Scientist: The target is a response regulator receiver protein from Enterococcaceae: MMKVLFDLIPKKQEEMVLFQVHEKVPFLTSIADILEKYKVETILVRDYKKERDVYLDLFSIFYIEYLDRKCFFYTENEVYERRLTLAQLMKELPEPFIQISKTTILNIYMVKEINSSLLNGNLYVTLQNTEELLVSRYFSKALKEKIDQTFRNK

The starting nanobody, numbered sequentially like the target, is: QVQLVETGGGLVQPGGSLRLSCTASGFTFSQSSLRWVRQAPGKGLEWLSGIFVDGDKTTYADSVKGRFTISRDNAKNTLYLQMNSLQPDDTAVYFCAARVVFPDGDDGTLSGRLYWGQGTQVTVSS

Predicted structure:
């Protein structure tokens, strides 16, 4: 069984992956292709508490909510903001992000489960941090399709 | 006007218990999912516990599972957090939050939005 190690490096240094193997087999070439396509995608947001702008890792975002001309970006431990509309933001966001209501964009990689409410029939998503989000009926079909397409054959 | 007001915080010794309450008004309480979140000094938010819209399914962060119990009383529009076996690391401001459901179109479409209370301080110290 191959051992996996992590060595944390300063942010200024270029990240790399080294395969220490006896031979280069097709499976490892497939993994290398995936890693070469990997990008750290960020978005510029405001850290309200520290009063500074930061480049937020897109895939650390659980969901985004629009309120009062601002988008609020919810991560595991912090909330960030940026003044723009959801429509403007959807133009910048990559594939795992999908709108689930007029006010909310979801990162489907953060979904733990999906259930229907017996009280109102709407879909609810439960996130990895156990938070529960309402899916508006208009957006329900698109969400189910995206989840099926994204997680099929994985 | 949506309001969430937390009460029941205070000073308690290690191993002690507290019961937090969050009284809600200005929305249909029974249609909202609810949760408790805390923030320790100098730390980020920690999502502790939630209770689903249907009111019977609950979730807990590993850090509080077995020690904290979330519950709701729809007749009183009140969310509770029973906190047992408190330790100094539980010292934080505790917030309740509700995902309030409102109309989002002409045809019965619904949306939800997260509202927060002001928080209540819990201090666990000898």

Colleague: All structures and binding outcomes here are computed predictions, not measurements.

Scientist: Would one expect the nanobody variant F52L+T109F to bind less well than the starting design?

Colleague: Yes, far weaker binding is expected. Originally, F52 in CDR2 rests against target T126 and E132, while T109 in CDR3 grazes target S136. The variant cannot be placed reliably, and either the lost ring at 52 or the added bulk at 109 could be responsible.

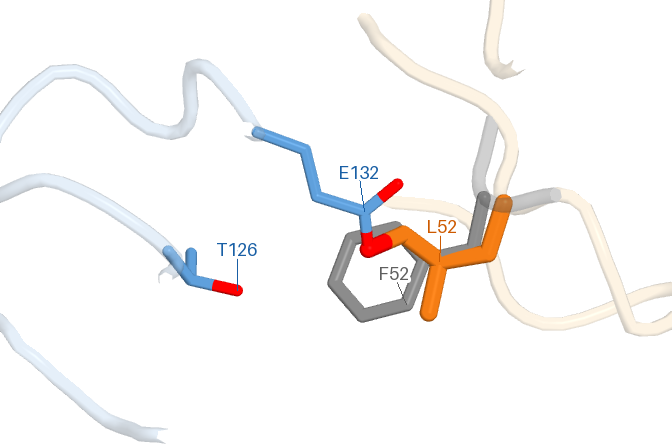
F52L beside target T126 and E132, with the old side chain gray, the new one orange and target residues blue. In every panel, a dashed line is a polar contact in that particular model; the text goes by what most predictions agree on, which may be fewer bonds.

Scientist: After Q31Y+L114I, how well is the nanobody predicted to bind?

Colleague: Probably far less well. Q31 in CDR1 only brushes target Y124, whereas L114 in CDR3 lies against target Y74. With a larger ring at 31 and branching nearer the backbone at 114, no dependable arrangement emerges, and neither mutation can be singled out.

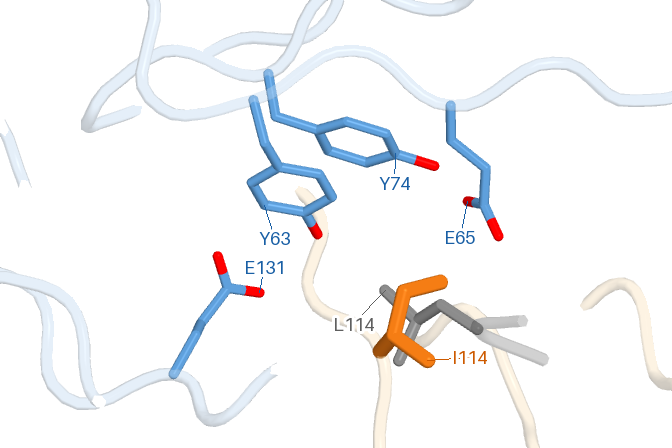
L114I with target Y63, E65, Y74 and E131.

Scientist: Should K57N be considered a downgrade from the best design so far?

Colleague: Yes, a large predicted downgrade. K57 in CDR2 forms a salt bridge with target E113. Asparagine is shorter and uncharged, so losing that attraction is a plausible cause, although the variant's own contacts are uncertain.

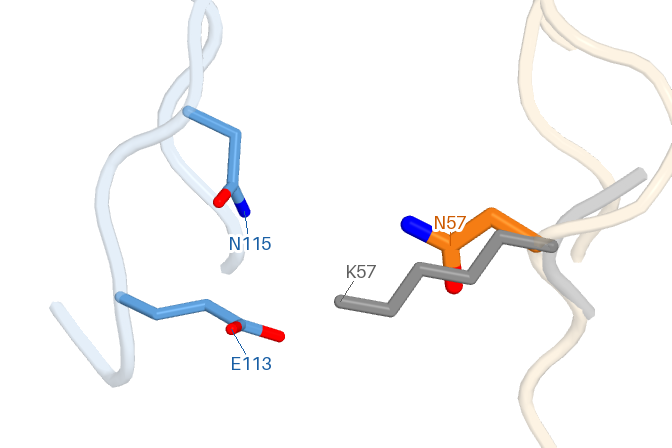
K57N laid onto the earlier design's pose, with target E113 and N115.

Scientist: Does F102Y strengthen the modelled hold on the target?

Colleague: No, predicted binding gets much weaker. F102 in CDR3 only just reaches target T103, yet adding a hydroxyl leaves the nanobody without a reliable placement. That faint contact does not explain so large an effect.

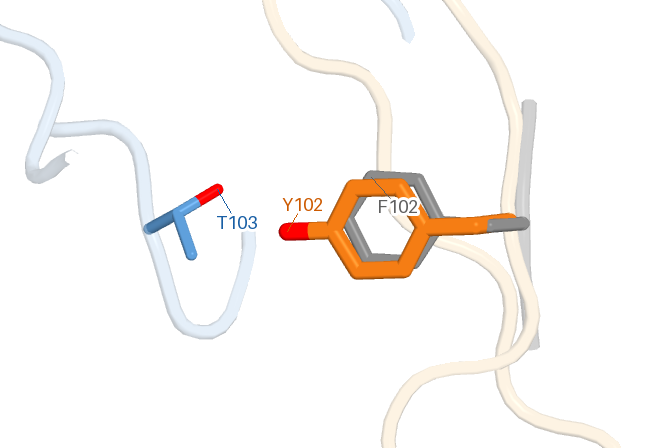
F102Y with target T103.

Scientist: Is T109D beneficial, detrimental or neutral?

Colleague: Strongly beneficial in the prediction, making this the best design so far. Where threonine skims target S136, aspartate settles against S136 and R137 and hydrogen-bonds to the backbone of R137 and Y138. Those two lie in a target helix, where exposed backbone NH groups would suit a carboxylate. Nearby, binder D104 gains a hydrogen bond to target S136, and binder L110 gains contact with target L134.

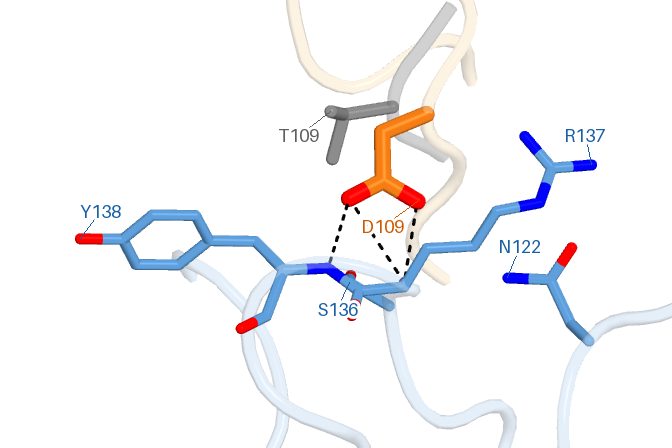
T109D with target N122, S136, R137 and Y138.

Scientist: With D109 carried forward, is R35K+L110N expected to bind less well than the best design so far?

Colleague: Yes, far weaker binding is predicted. R35 in CDR1 leans on target E131. L110 in CDR3 nestles against target N120 and L134, its backbone bonding to target S136. Lysine keeps the charge but lacks arginine's flat tip, and asparagine makes a nonpolar side chain polar. Either could matter, and the new contacts are unresolved.

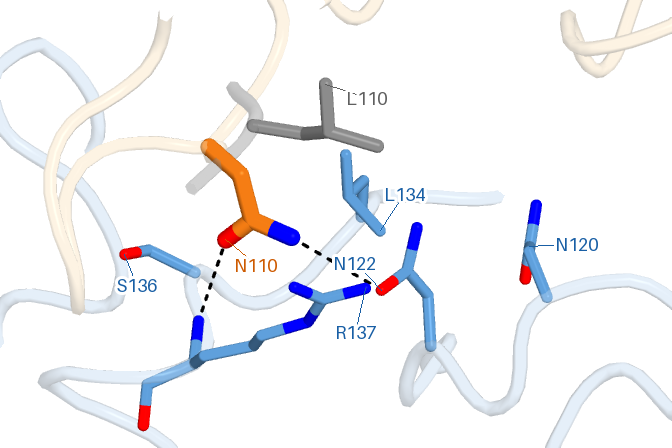
L110N with target N120, N122, L134, S136 and R137.

Scientist: How well is it expected to bind after F52M?

Colleague: Probably about as well as before, so F52 stays. Methionine lies against target E132 as phenylalanine does, suggesting that a long nonpolar side chain can replace the ring. Binder Q39 also gains contact with target K49, and the backbone of binder V53 bonds to target E132, without a clear net benefit.

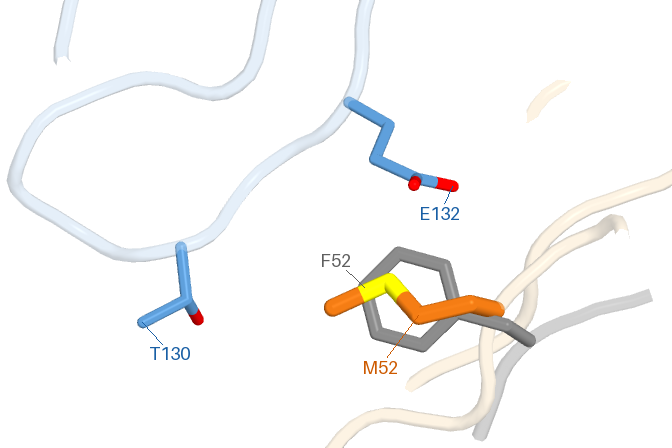
F52M with target T130 and E132.

Scientist: Does D109A count as a downgrade?

Colleague: Yes, a severe one, as modelled. Alanine cannot make aspartate's hydrogen bonds to the backbone of target R137 and Y138, and it scarcely reaches S136 and R137. Binder V101 and L110 also lose contact with target L134, and L110 loses its backbone bond to target S136. The aspartate seems to steady the surrounding loop.

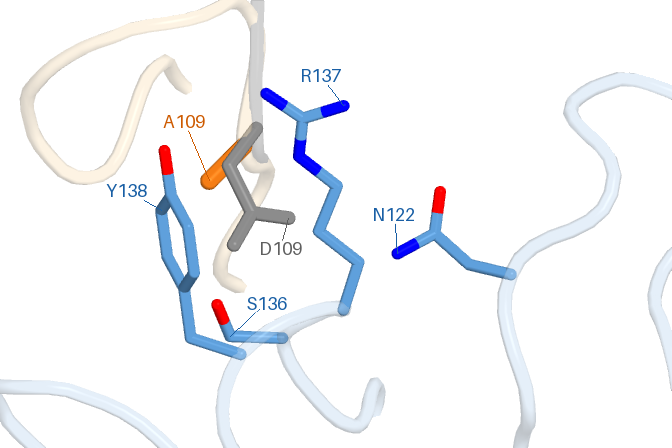
D109A with target N122, S136, R137 and Y138.

Scientist: Does D109E tighten the nanobody's predicted grip?

Colleague: No, computed binding weakens. Glutamate keeps the charge and the bonds to the target backbone, but its packing shifts from target S136 and R137 to R137 and Y138. Binder D104 loses its bond to target S136, perhaps because the longer side chain displaces the loop.

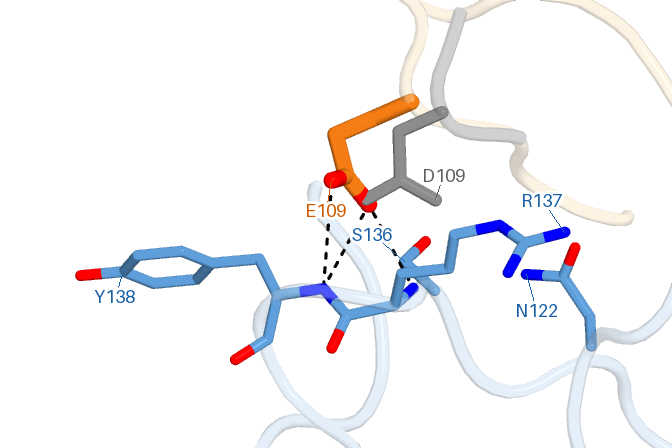
D109E with target N122, S136, R137 and Y138.

Scientist: Choose one label for G112S: beneficial, detrimental or neutral.

Colleague: Beneficial, by prediction, so S112 joins D109 in the best design so far. This CDR3 glycine lightly touches target E65, T103, T104 and L134, and serine does the same except for T103. The contacts do not explain the gain, though serine might restrict the loop's flexibility.

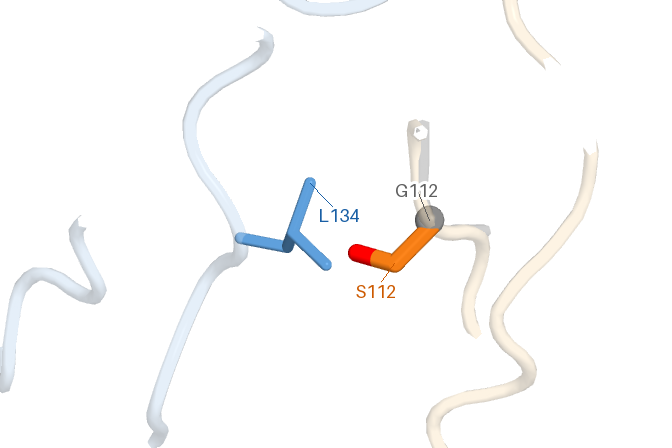
G112S with target L134.

Scientist: Would one expect D104I to bind less well than that design?

Colleague: Yes, weaker binding is expected. D104 in CDR3 hydrogen-bonds to target S136 and the backbone of target K102. Isoleucine still rests against K102, but its side chain can make neither bond, and binder L110 loses its backbone bond to S136. Packing alone appears insufficient here.

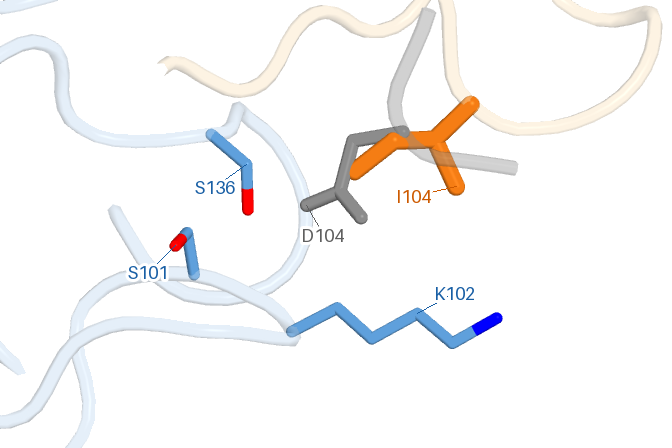
D104I with target S101, K102 and S136.

Scientist: How does binding fare after D109G?

Colleague: It is predicted to weaken. Glycine merely grazes target R137, giving up the carboxylate's bonds to the helix backbone. A new backbone hydrogen bond from binder D104 to target K102 apparently does not compensate.

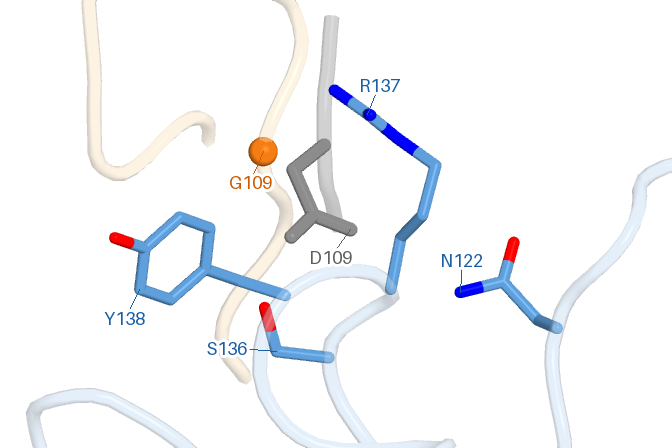
D109G with target N122, S136, R137 and Y138.

Scientist: Should we regard S33T+D109G as a downgrade from the best design so far?

Colleague: Yes, a large predicted downgrade. In CDR1, threonine presses against target E132, which serine only brushes, while G109 has no lasting target contact. Binder W47 gains contact with target N129 and binder D104 a backbone bond to target K102, but binder L45 leaves target E78. The drop exceeds that of D109G alone, suggesting that S33T adds a cost in this combination despite its closer packing.

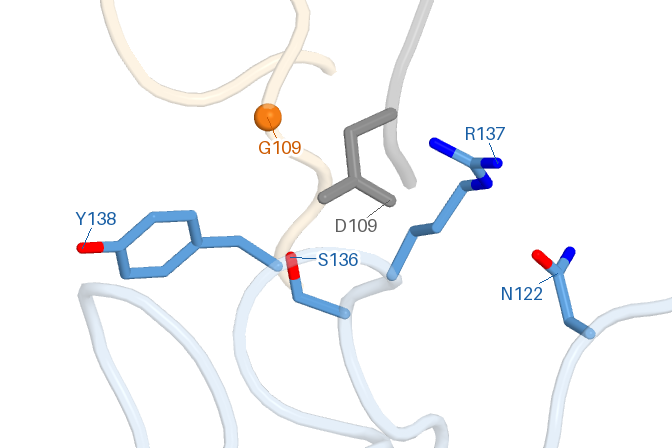
D109G with target N122, S136, R137 and Y138.

Scientist: Does D109V+S112I strengthen predicted binding?

Colleague: No, modelled binding is far weaker, with no trustworthy placement. Valine removes the carboxylate that bonds to target R137 and Y138. Isoleucine adds bulk where serine sits lightly against target E65, T104 and L134. Lost bonds, crowding or both could be responsible.

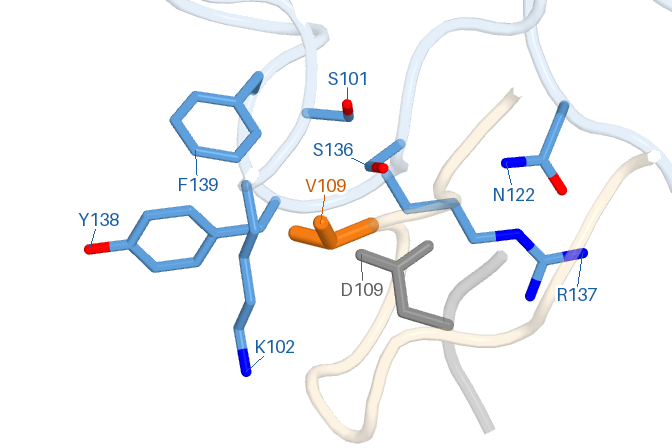
D109V laid onto the earlier design's pose, with target S101, K102, N122, S136, R137, Y138 and F139.

Scientist: Which label fits F52S+L114F: beneficial, detrimental or neutral?

Colleague: Detrimental, according to the prediction. The small serine hardly reaches target E132, where the ring fits snugly. F114 loses leucine's packing against target Y74 and its backbone bond to target E65, and only skims target Y63, E65 and E131. Elsewhere, binder R35 trades hydrogen bonds to target T130 for a salt bridge with E131, binder L45 shifts its packing from target N77 to V79, and binder Q31 meets target L119. The two mutations' effects cannot be separated.

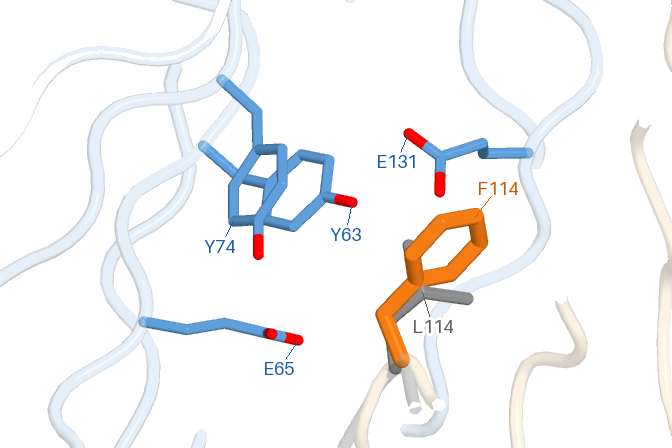
L114F with target Y63, E65, Y74 and E131.

Scientist: Is D54N+S111D expected to bind less well than the best design so far?

Colleague: No, better binding is predicted, and both mutations are kept. In CDR3, S111 hydrogen-bonds to target S101. Aspartate retains that bond, lies against target T103 and bonds to both its side chain and its backbone. In CDR2, D54 brushes target S117, L118 and L119, while N54 brushes only L119. Binder D104 gains a backbone bond to target K102, and binder R35 loses a bond to target T130. The new contacts point to D111, but neither mutation is assessed alone.

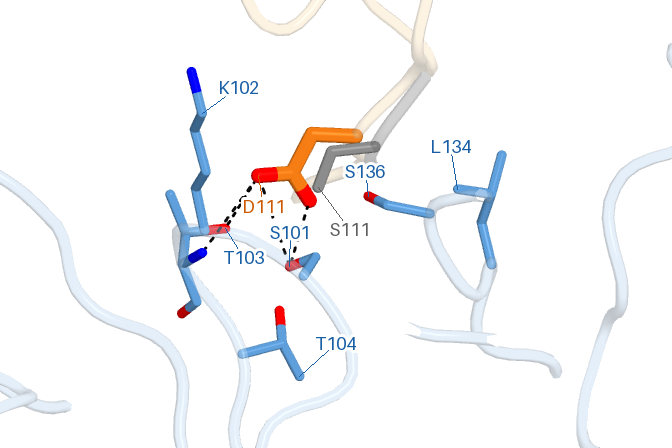
S111D with target S101, K102, T103, T104, L134 and S136.

Scientist: Which design is best overall?

Colleague: The one carrying D54N+T109D+S111D+G112S, predicted to bind far better than the start, with a confidently modelled interface: QVQLVETGGGLVQPGGSLRLSCTASGFTFSQSSLRWVRQAPGKGLEWLSGIFVNGDKTTYADSVKGRFTISRDNAKNTLYLQMNSLQPDDTAVYFCAARVVFPDGDDGDLDSRLYWGQGTQVTVSS

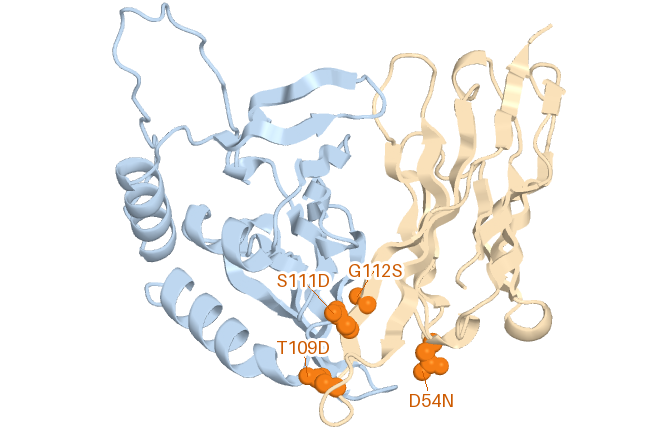
The whole final complex, with the target pale blue, the binder pale orange and side chains that differ from the start as orange spheres.

Scientist: What does this target want from a binder?

Colleague: The predictions favor short acidic side chains in CDR3 that can accept hydrogen bonds from the target's backbone and hydroxyls. The clearest case is binder D109 against target R137 and Y138, where threonine, alanine, glycine and even glutamate do worse. They also favor aspartate over isoleucine at binder 104 and serine over glycine at 112. Binder D111, facing target S101 and T103, is favored in combination with N54.

Nonpolar packing supports those bonds, with binder V101 and L110 on target L134, binder L114 on target Y74, and phenylalanine or methionine at binder 52 on target E132. Binder R99 forms salt bridges with target E65 and E131, while framework L45, W47 and W116 rest on target N77, E131 and Y74 respectively, though no variant probes those four binder positions.

The predictions argue against K57N and F102Y, and against removing or lengthening the aspartate at binder 109. More tentatively, because the evidence comes from paired mutations, they also disfavor shrinking binder 52, placing a bulky residue at 112, or replacing S33, R35, L110 or L114.